# Interface mutations in a minibinder against UPF0102 protein DEU29_10843

The target is UPF0102 protein DEU29_10843 from Idiomarinaceae.

Target sequence: MSKKAKGNRGEERAAAFLVENGLRIAARNFRIDGGEIDIVATSPAMFIFVEVKFRSEGSYIDALERISPAQTARIRFTAQHYLLQHGLNQHQLRLRFDVITITGPNADLYWLKDAF

Starting binder sequence: MVKVIEVPDLEELMEIAREAEDIDWREVARELGLSERIADKLLEAKRIVRGSDGDVSRVPPSKRRIVERKLKLRYLALIFYYEKRQ

Computed backbone of the complex, before any changes:
């Protein structure tokens, strides 16, 4: 299985897990010039912006550390763009930024709520 | 395996970090097999907590997001460290 196919499978698994946990998927692979968000999920009055990280080796600590401050800033700006594009006022909503890591030979899934 | 971890906010993180001030973070990094780069970040977060005396109000607003990120990494390292020892 190619690296791209494993990545697509991992994002599908992450999205399915979020749905199993009561969230609705509002968007996947939302892109603007200069930023991308892997999954936008919602619950009543809450928007959750999810970065999905895949590592064949290492732990979720290694995966999380590789998300640079510049990357988190871009994700936050992309999230603001998403909300504006959909006519939503971020000051009337709860926003959360999560990471889902899928790591190791067993593809262990960690959902790190409010990770950045 | 599937695990869900809720990461505390900055105020809680500062309190946790103050209570964990005696943690040997080089040993934590060694036990977890973390790179020297990550180990250095864990130690930097210790110095930040000591310098602010665990008080969020002493952290300049412009630096709170950076500090929060470092403390979140430290918190997650602690969780993993204690899980590994069980």
């Amino acid at each position: 299985m190619s690296k791209k196919a494993k990545g697509n499978r991992g994002e599908e698994r992450a999205a399915a897990f979020l749905v199993e946990n009561g969230l609705r998927i509002a968007a996947r692979n939302f892109r603007i010039d200069g930023g991308e968000i892997d999954i936008v999920a919602t619950s009543p009055a809450m928007f959750i912006f999810v970065e999905v990280k895949f590592r064949s080796e290492g732990s979720y600590i290694d995966a999380l550390e590789r998300i640079s401050p510049a990357q988190t800033a871009r994700i936050r700006f992309t999230a603001q763009h998403y909300l504006l594009q959909h006519g939503l006022n971020q000051h009337q909503l709860r926003l959360r930024f999560d990471v889902i890591t899928i790591t190791g030979p067993n593809a262990d899934l960690y959902w790190l709520k409010d990770a950045f | 395996m599937v695990k869900v971890i809720e990461v505390p906010d900055l105020e809680e993180l500062m309190e946790i970090a103050r209570e964990a001030e005696d943690i040997d973070w080089r040993e934590v990094a060694r036990e977890l097999g973390l790179s020297e780069r990550i180990a250095d970040k864990l130690l930097e977060a210790k110095r930040i907590v000591r310098g602010s005396d665990g008080d969020v109000s002493r952290v300049p607003p412009s630096k709170r997001r950076i500090v929060e990120r470092k403390l979140k990494l430290r918190y997650l390292a602690l969780i993993f460290y204690y899980e590994k020892r069980q």

All structures here are computer models, and all effects on binding are predicted from those models rather than measured.

## The paired strand and the surface around target Y60

The first design introduces K3M/L34Y into the starting binder, which is the initial working design. Binder K3 pairs its backbone with target L109 and W111 and lies against target Y110, while the loop residue L34 touches target I61. The combination is predicted to be strongly deleterious. Both replacements keep their contacts, but binder I5 loses target Y60 and binder F80 loses target S59, suggesting that nearby packing is disturbed.

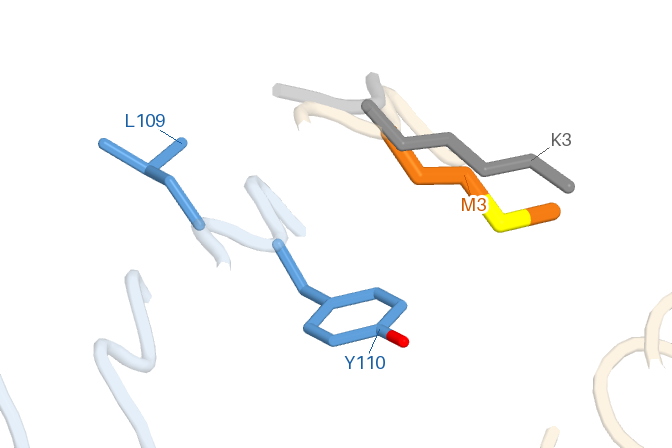
K3M beside target L109 and Y110, with the old side chain gray, the new one orange and the target residues blue. Dashes in these pictures mark polar contacts in a single prediction; the text goes by what most predictions agree on, which may be fewer bonds.

M1Y/V7R alters both ends of the binder's first strand, where M1 contacts target D108, L109 and Y110, and V7 meets the backbone of target K113 and touches D114. A strongly deleterious effect is predicted. The binder cannot be placed reliably, so there are no contacts to show which mutation is responsible.

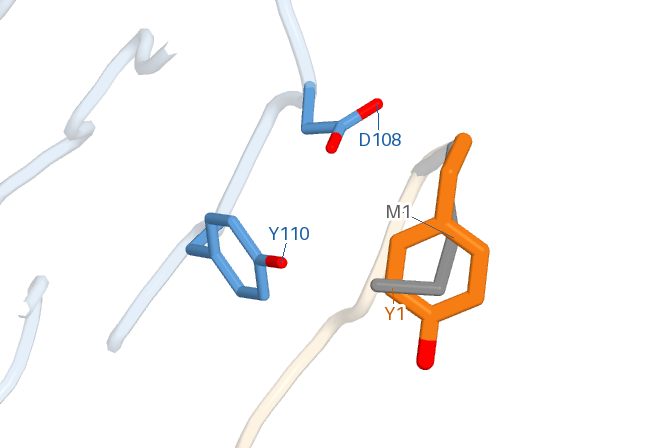
M1Y with target D108 and Y110.

In L34Y/L76T, the mutated leucines are the loop contact with target I61 and a helix 4 contact with target Y60 and L112. This design is predicted to be strongly deleterious, and its binding mode is uncertain. A small, polar threonine may suit the hydrophobic surface poorly, although L34Y could also contribute.

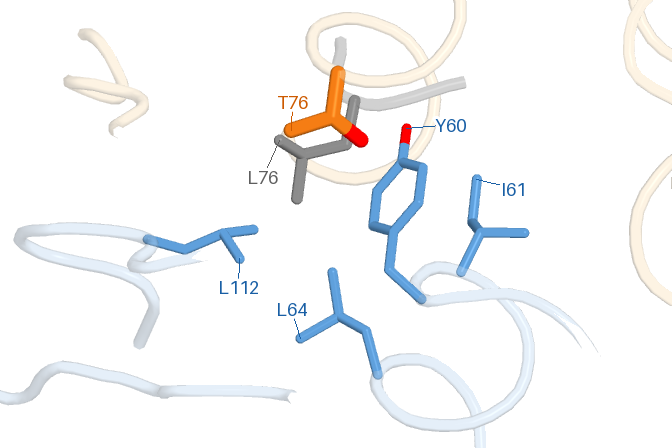
L76T among target Y60, I61, L64 and L112.

V7W/R37D replaces the valine beside target K113 and D114 and a helix 3 arginine that forms a salt bridge with target E65. The pair is predicted to be deleterious. Binder W7 hydrogen-bonds to the backbone of target K113 and D114, but D37 finds no lasting partner, and binder K41 also loses its bridge to target E65. Binder I5 and L76 leave target Y60 as binder L32 reaches it. The new contacts apparently do not make up for those lost.

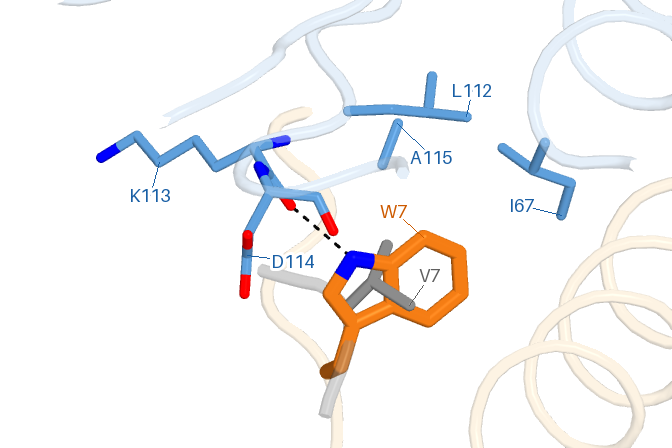
V7W near target I67, L112, K113, D114 and A115.

The same salt bridge is at stake in I5Q/R37H, along with binder I5, which rests against target Y60 and L112 and pairs with the backbone of W111 and K113. The mutations are predicted to be strongly deleterious, and no dependable complex emerges. A polar amide may be a poor substitute for isoleucine on this hydrophobic surface, though its effect is not isolated.

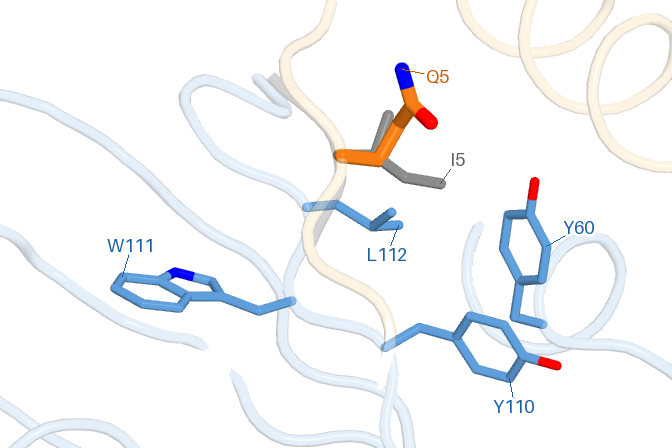
I5Q with target Y60, Y110, W111 and L112.

K3F/L76F places aromatic rings at the binder's contacts with target Y110 and with target Y60 and L112, respectively. The predicted effect is deleterious. Binder F3 additionally reaches target D108, and F76 reaches target L64 and A115, yet binder M1 loses its packing against target D108 and Y110, as does binder R65 against target R76. Added bulk may gain local contacts at the expense of fit elsewhere.

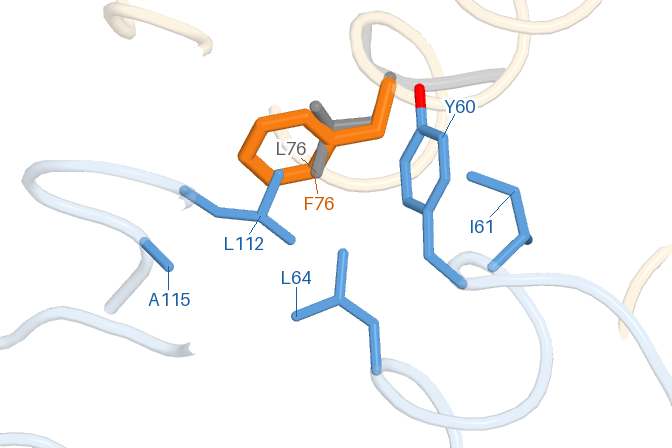
L76F among target Y60, I61, L64, L112 and A115.

## The strand ends and neighboring polar contacts

M1D/L34R puts charges in place of the methionine lying over target D108 and Y110 and the leucine touching target I61. It is predicted to be neutral, and the working design stays unchanged. Binder D1 keeps its backbone hydrogen bonds but loses target Y110 and sits near the like charge of D108. Binder R34 gains a hydrogen bond to target S59 and a salt bridge to target D62. Both mutations may be tolerated, or their effects may cancel.

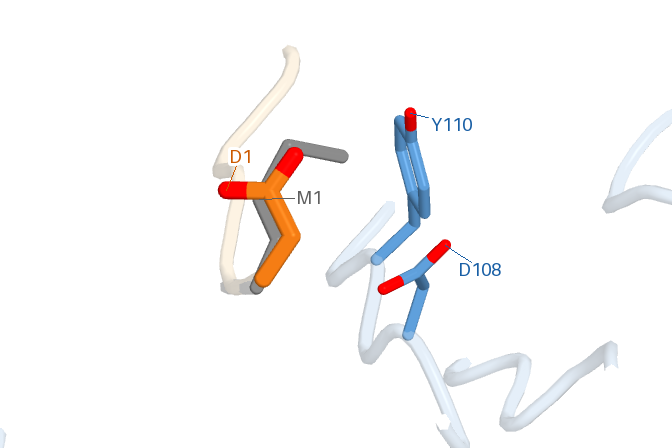
M1D beside target D108 and Y110.

I5W/V7E enlarges the strand residue facing target Y60 and L112 and puts an acid at the position touching target D114. The design is predicted to be strongly deleterious, with no well-defined bound arrangement. Crowding at position 5 and charge repulsion at position 7 are both plausible, but neither can be confirmed.

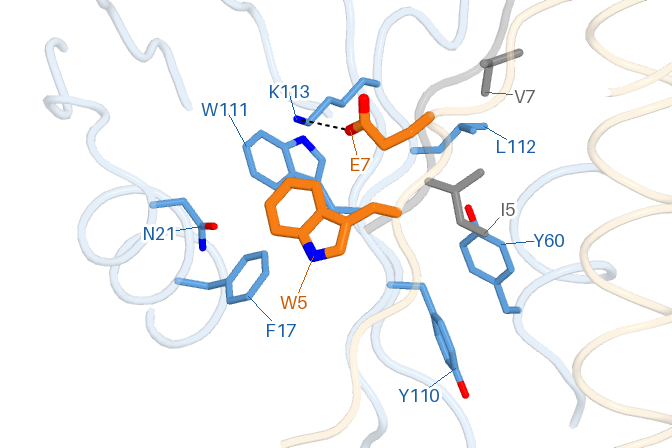
I5W/V7E with target F17, N21, Y60 and Y110 through K113.

E6D/R69H shortens two binder side chains: E6 forms a salt bridge with target K113, while R69 hydrogen-bonds to the backbone of target I67 and touches S68 and P69. Here the prediction is neutral. Binder D6 only grazes target K113, but H69 retains target I67 and P69, and binder K72 gains contact with target A115. The salt bridge therefore seems dispensable in this setting.

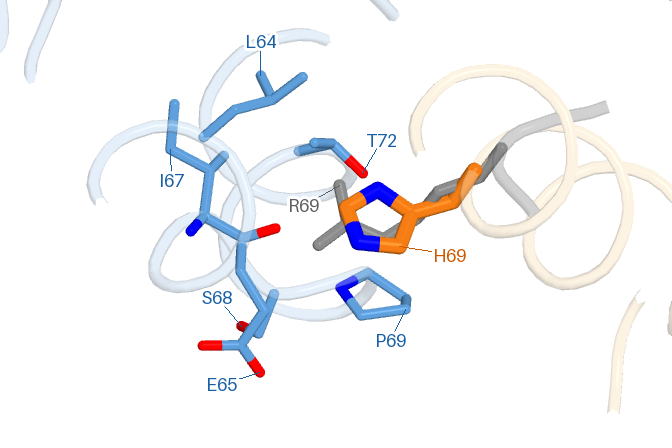
R69H near target L64, E65, I67, S68, P69 and T72.

K3W/K72D removes two lysines, one against target Y110 and the other hydrogen-bonded to the backbone of target D114. The change is predicted to be strongly deleterious. Binder W3 keeps the strand contacts, but D72 disengages and the binder shifts, losing packing at M1 and between V4 and target F17. Aspartate cannot replace lysine as a hydrogen-bond donor and may be repelled by target D114.

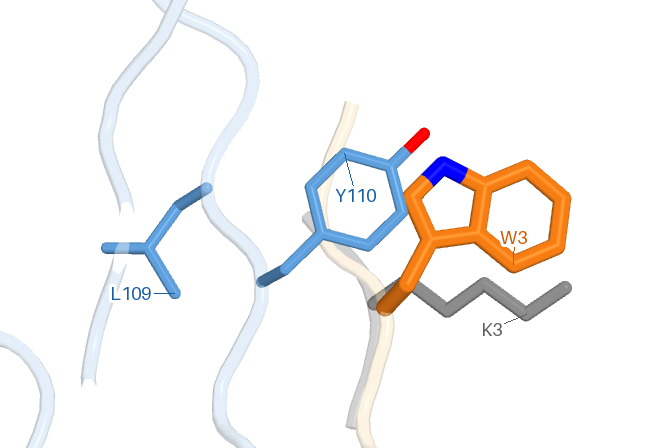
K3W beside target L109 and Y110.

## Binder helices 3 and 4 against target S59 to E65

In V7W/F80L, the valine beside target D114 grows, while the phenylalanine spanning target S59, Y60 and I61 shrinks. This combination is predicted to be deleterious. Binder W7 now touches target L112, whereas binder L76 loses that contact, I5 loses target Y60, and L80 falls short of target S59. Both designs containing W7 separate I5 from target Y60, so tryptophan may unsettle the strand's fit.

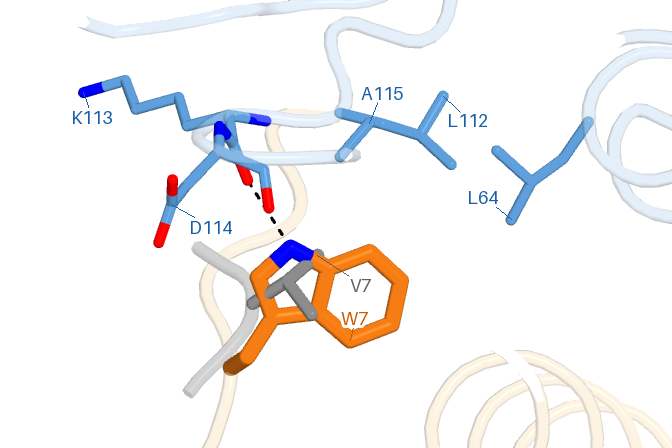
V7W with target L64, L112, K113, D114 and A115.

K3W/L76F again enlarges the binder residues facing target Y110 and target Y60 and L112. A deleterious effect is predicted. Binder W3 keeps its contacts and F76 adds target L64, but binder M1 again loses its packing. That loss accompanies every aromatic replacement of K3, suggesting that a ring there displaces the neighboring methionine.

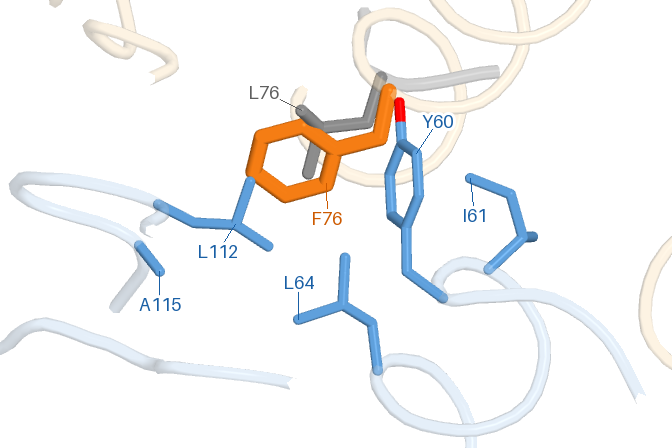
L76F surrounded by target Y60, I61, L64, L112 and A115.

E68S/L73Y changes two residues of helix 4, of which E68 has no persistent partner and L73 touches target E65. The pair is predicted to be beneficial, and both mutations enter the working design. Binder Y73 lies against target I61 and L64, while S68 remains unengaged. The ring's reach onto hydrophobic surface is a likely explanation, although removing the charge at position 68 could also help.

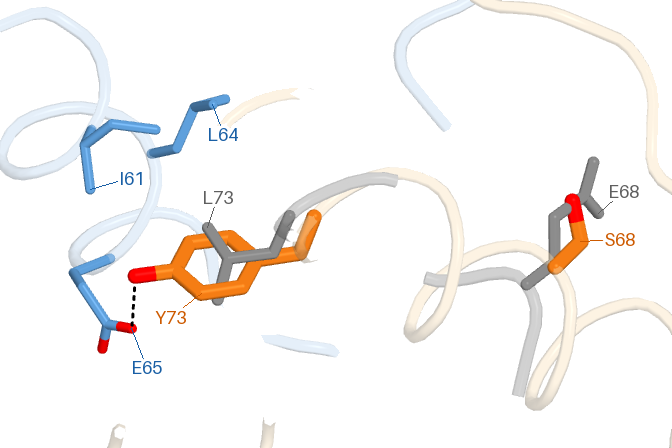
E68S/L73Y with target I61, L64 and E65.

On this background, E6D/K70L alters the glutamate bridging to target K113 and a lysine that does not consistently meet the target. The result is predicted to be strongly deleterious. Binder D6 scarcely reaches target K113, L70 gains no partner, and binder K72 loses the salt bridge it makes with target D114 in the working design. Because E6D was part of a neutral pair earlier, K70L or the altered background may matter.

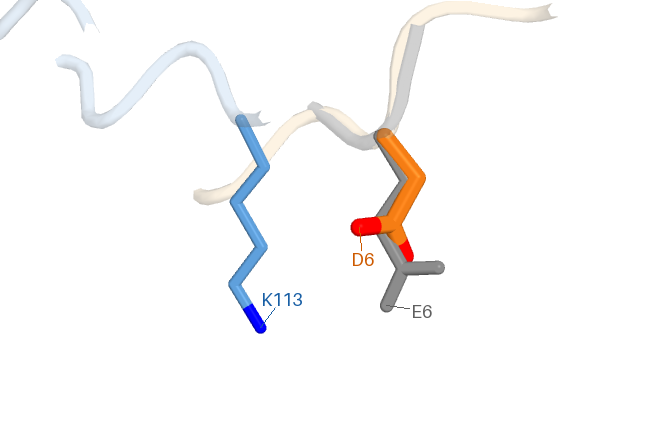
E6D beside target K113.

V4I/I5A enlarges the strand residue against target W111 and K113 and trims its neighbor, which now contacts target Y60, Y110 and L112. These mutations are predicted to be strongly deleterious, leaving the binder's placement unresolved. All three designs that replace I5 share this result, which suggests that isoleucine's size and shape matter, though each carries a second mutation.

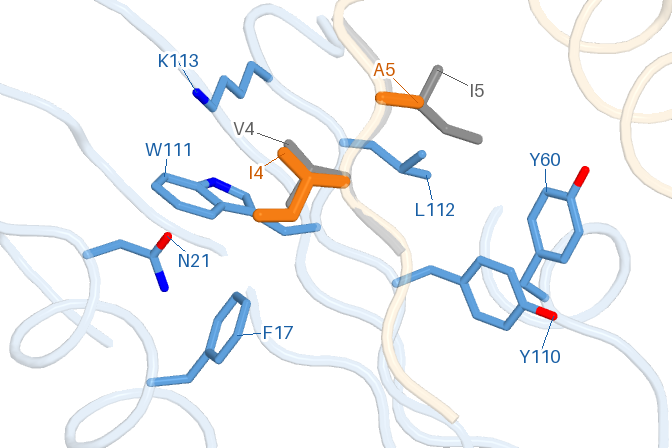
V4I/I5A with target F17, N21, Y60 and Y110 through K113.

K41E/L76A reverses a charge that only skims target E65 and truncates the leucine against target Y60, L64 and L112. The predicted effect is strongly deleterious. Binder E41 makes no lasting contact, and A76 retains only a backbone hydrogen bond to target Y60. Alanine probably leaves the hydrophobic site underfilled, while the added acid may be unfavorable near target E65.

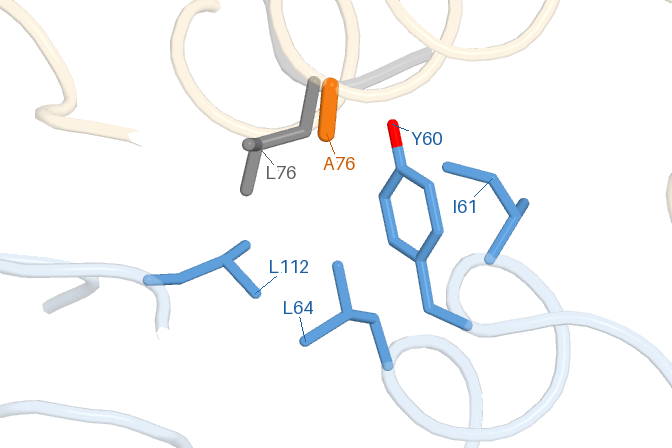
L76A among target Y60, I61, L64 and L112.

K72H/F80L replaces the lysine bonded to both the backbone and the carboxylate of target D114, and the ring covering target S59 to I61. Together they are predicted to be strongly deleterious. Binder H72 turns to target A115, L80 keeps only target I61, and binder L76 loses target L112. The missing salt bridge and the reduced packing probably both contribute.

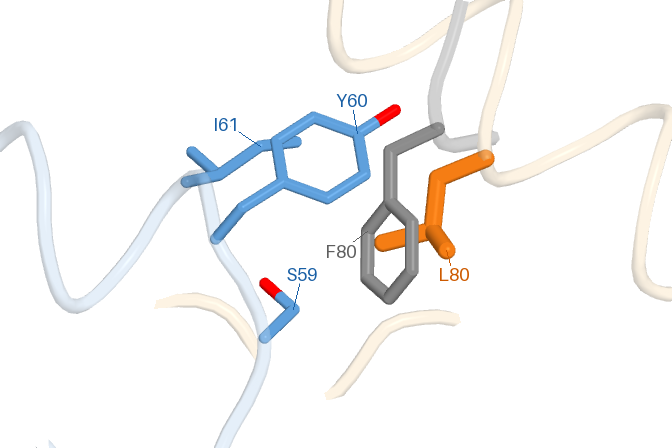
F80L beside target S59, Y60 and I61.

E36P/I38M modifies helix 3, where E36 has no regular contact with the target and I38 lies against target E65. The design is predicted to be beneficial and becomes the working design. Binder M38 still touches target E65 and P36 remains unengaged, so these contacts do not explain the gain. Proline may favor the start of the helix, or flexible methionine may fit more easily.

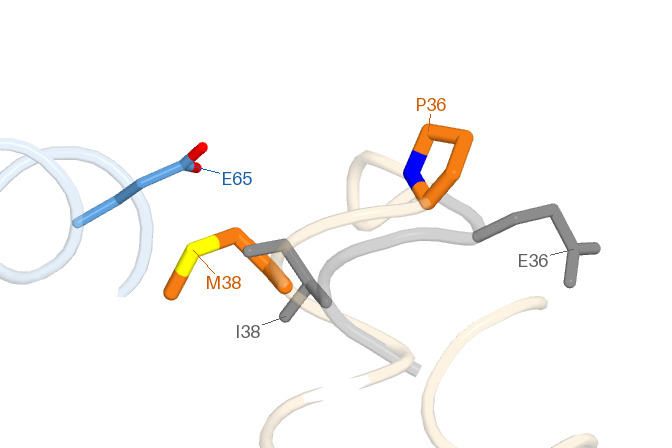
E36P/I38M with target E65.

## The interface as a whole

The best design overall carries E36P/I38M/E68S/L73Y, a combination predicted to be strongly beneficial relative to the starting binder, with a confidently modelled interface.

Final binder sequence: MVKVIEVPDLEELMEIAREAEDIDWREVARELGLSPRMADKLLEAKRIVRGSDGDVSRVPPSKRRIVSRKLKYRYLALIFYYEKRQ

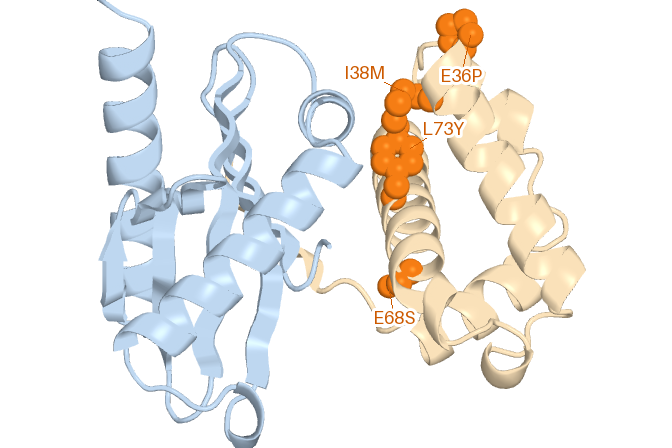
The final complex, with the target pale blue, the binder pale orange and the side chains that differ from the start as orange spheres.

Because all mutations come in pairs, preferences at single positions remain inferences. The predictions favor a binder strand whose backbone pairs with target L109, W111 and K113, with lysine at position 3, isoleucine at 5 and a compact valine at 7. On helix 4, they favor tyrosine at 73, a medium-sized leucine at 76 and phenylalanine at 80, which together cover target Y60, I61, L64 and L112, and lysine at 72 to engage target D114. Binder S68, P36 and M38 accompany the gains for less clear reasons, and the starting salt bridges to target E65 appear unnecessary in the final design.

Binder positions 1, 6, 34 and 69 tolerate change in some combinations. The predictions disfavor designs that replace K3 or I5, put bulk or charge at position 7, introduce tyrosine at 34, shrink or enlarge L76, reduce F80 to leucine, remove the lysine at 72, or place acids at 37 or 41 near target E65.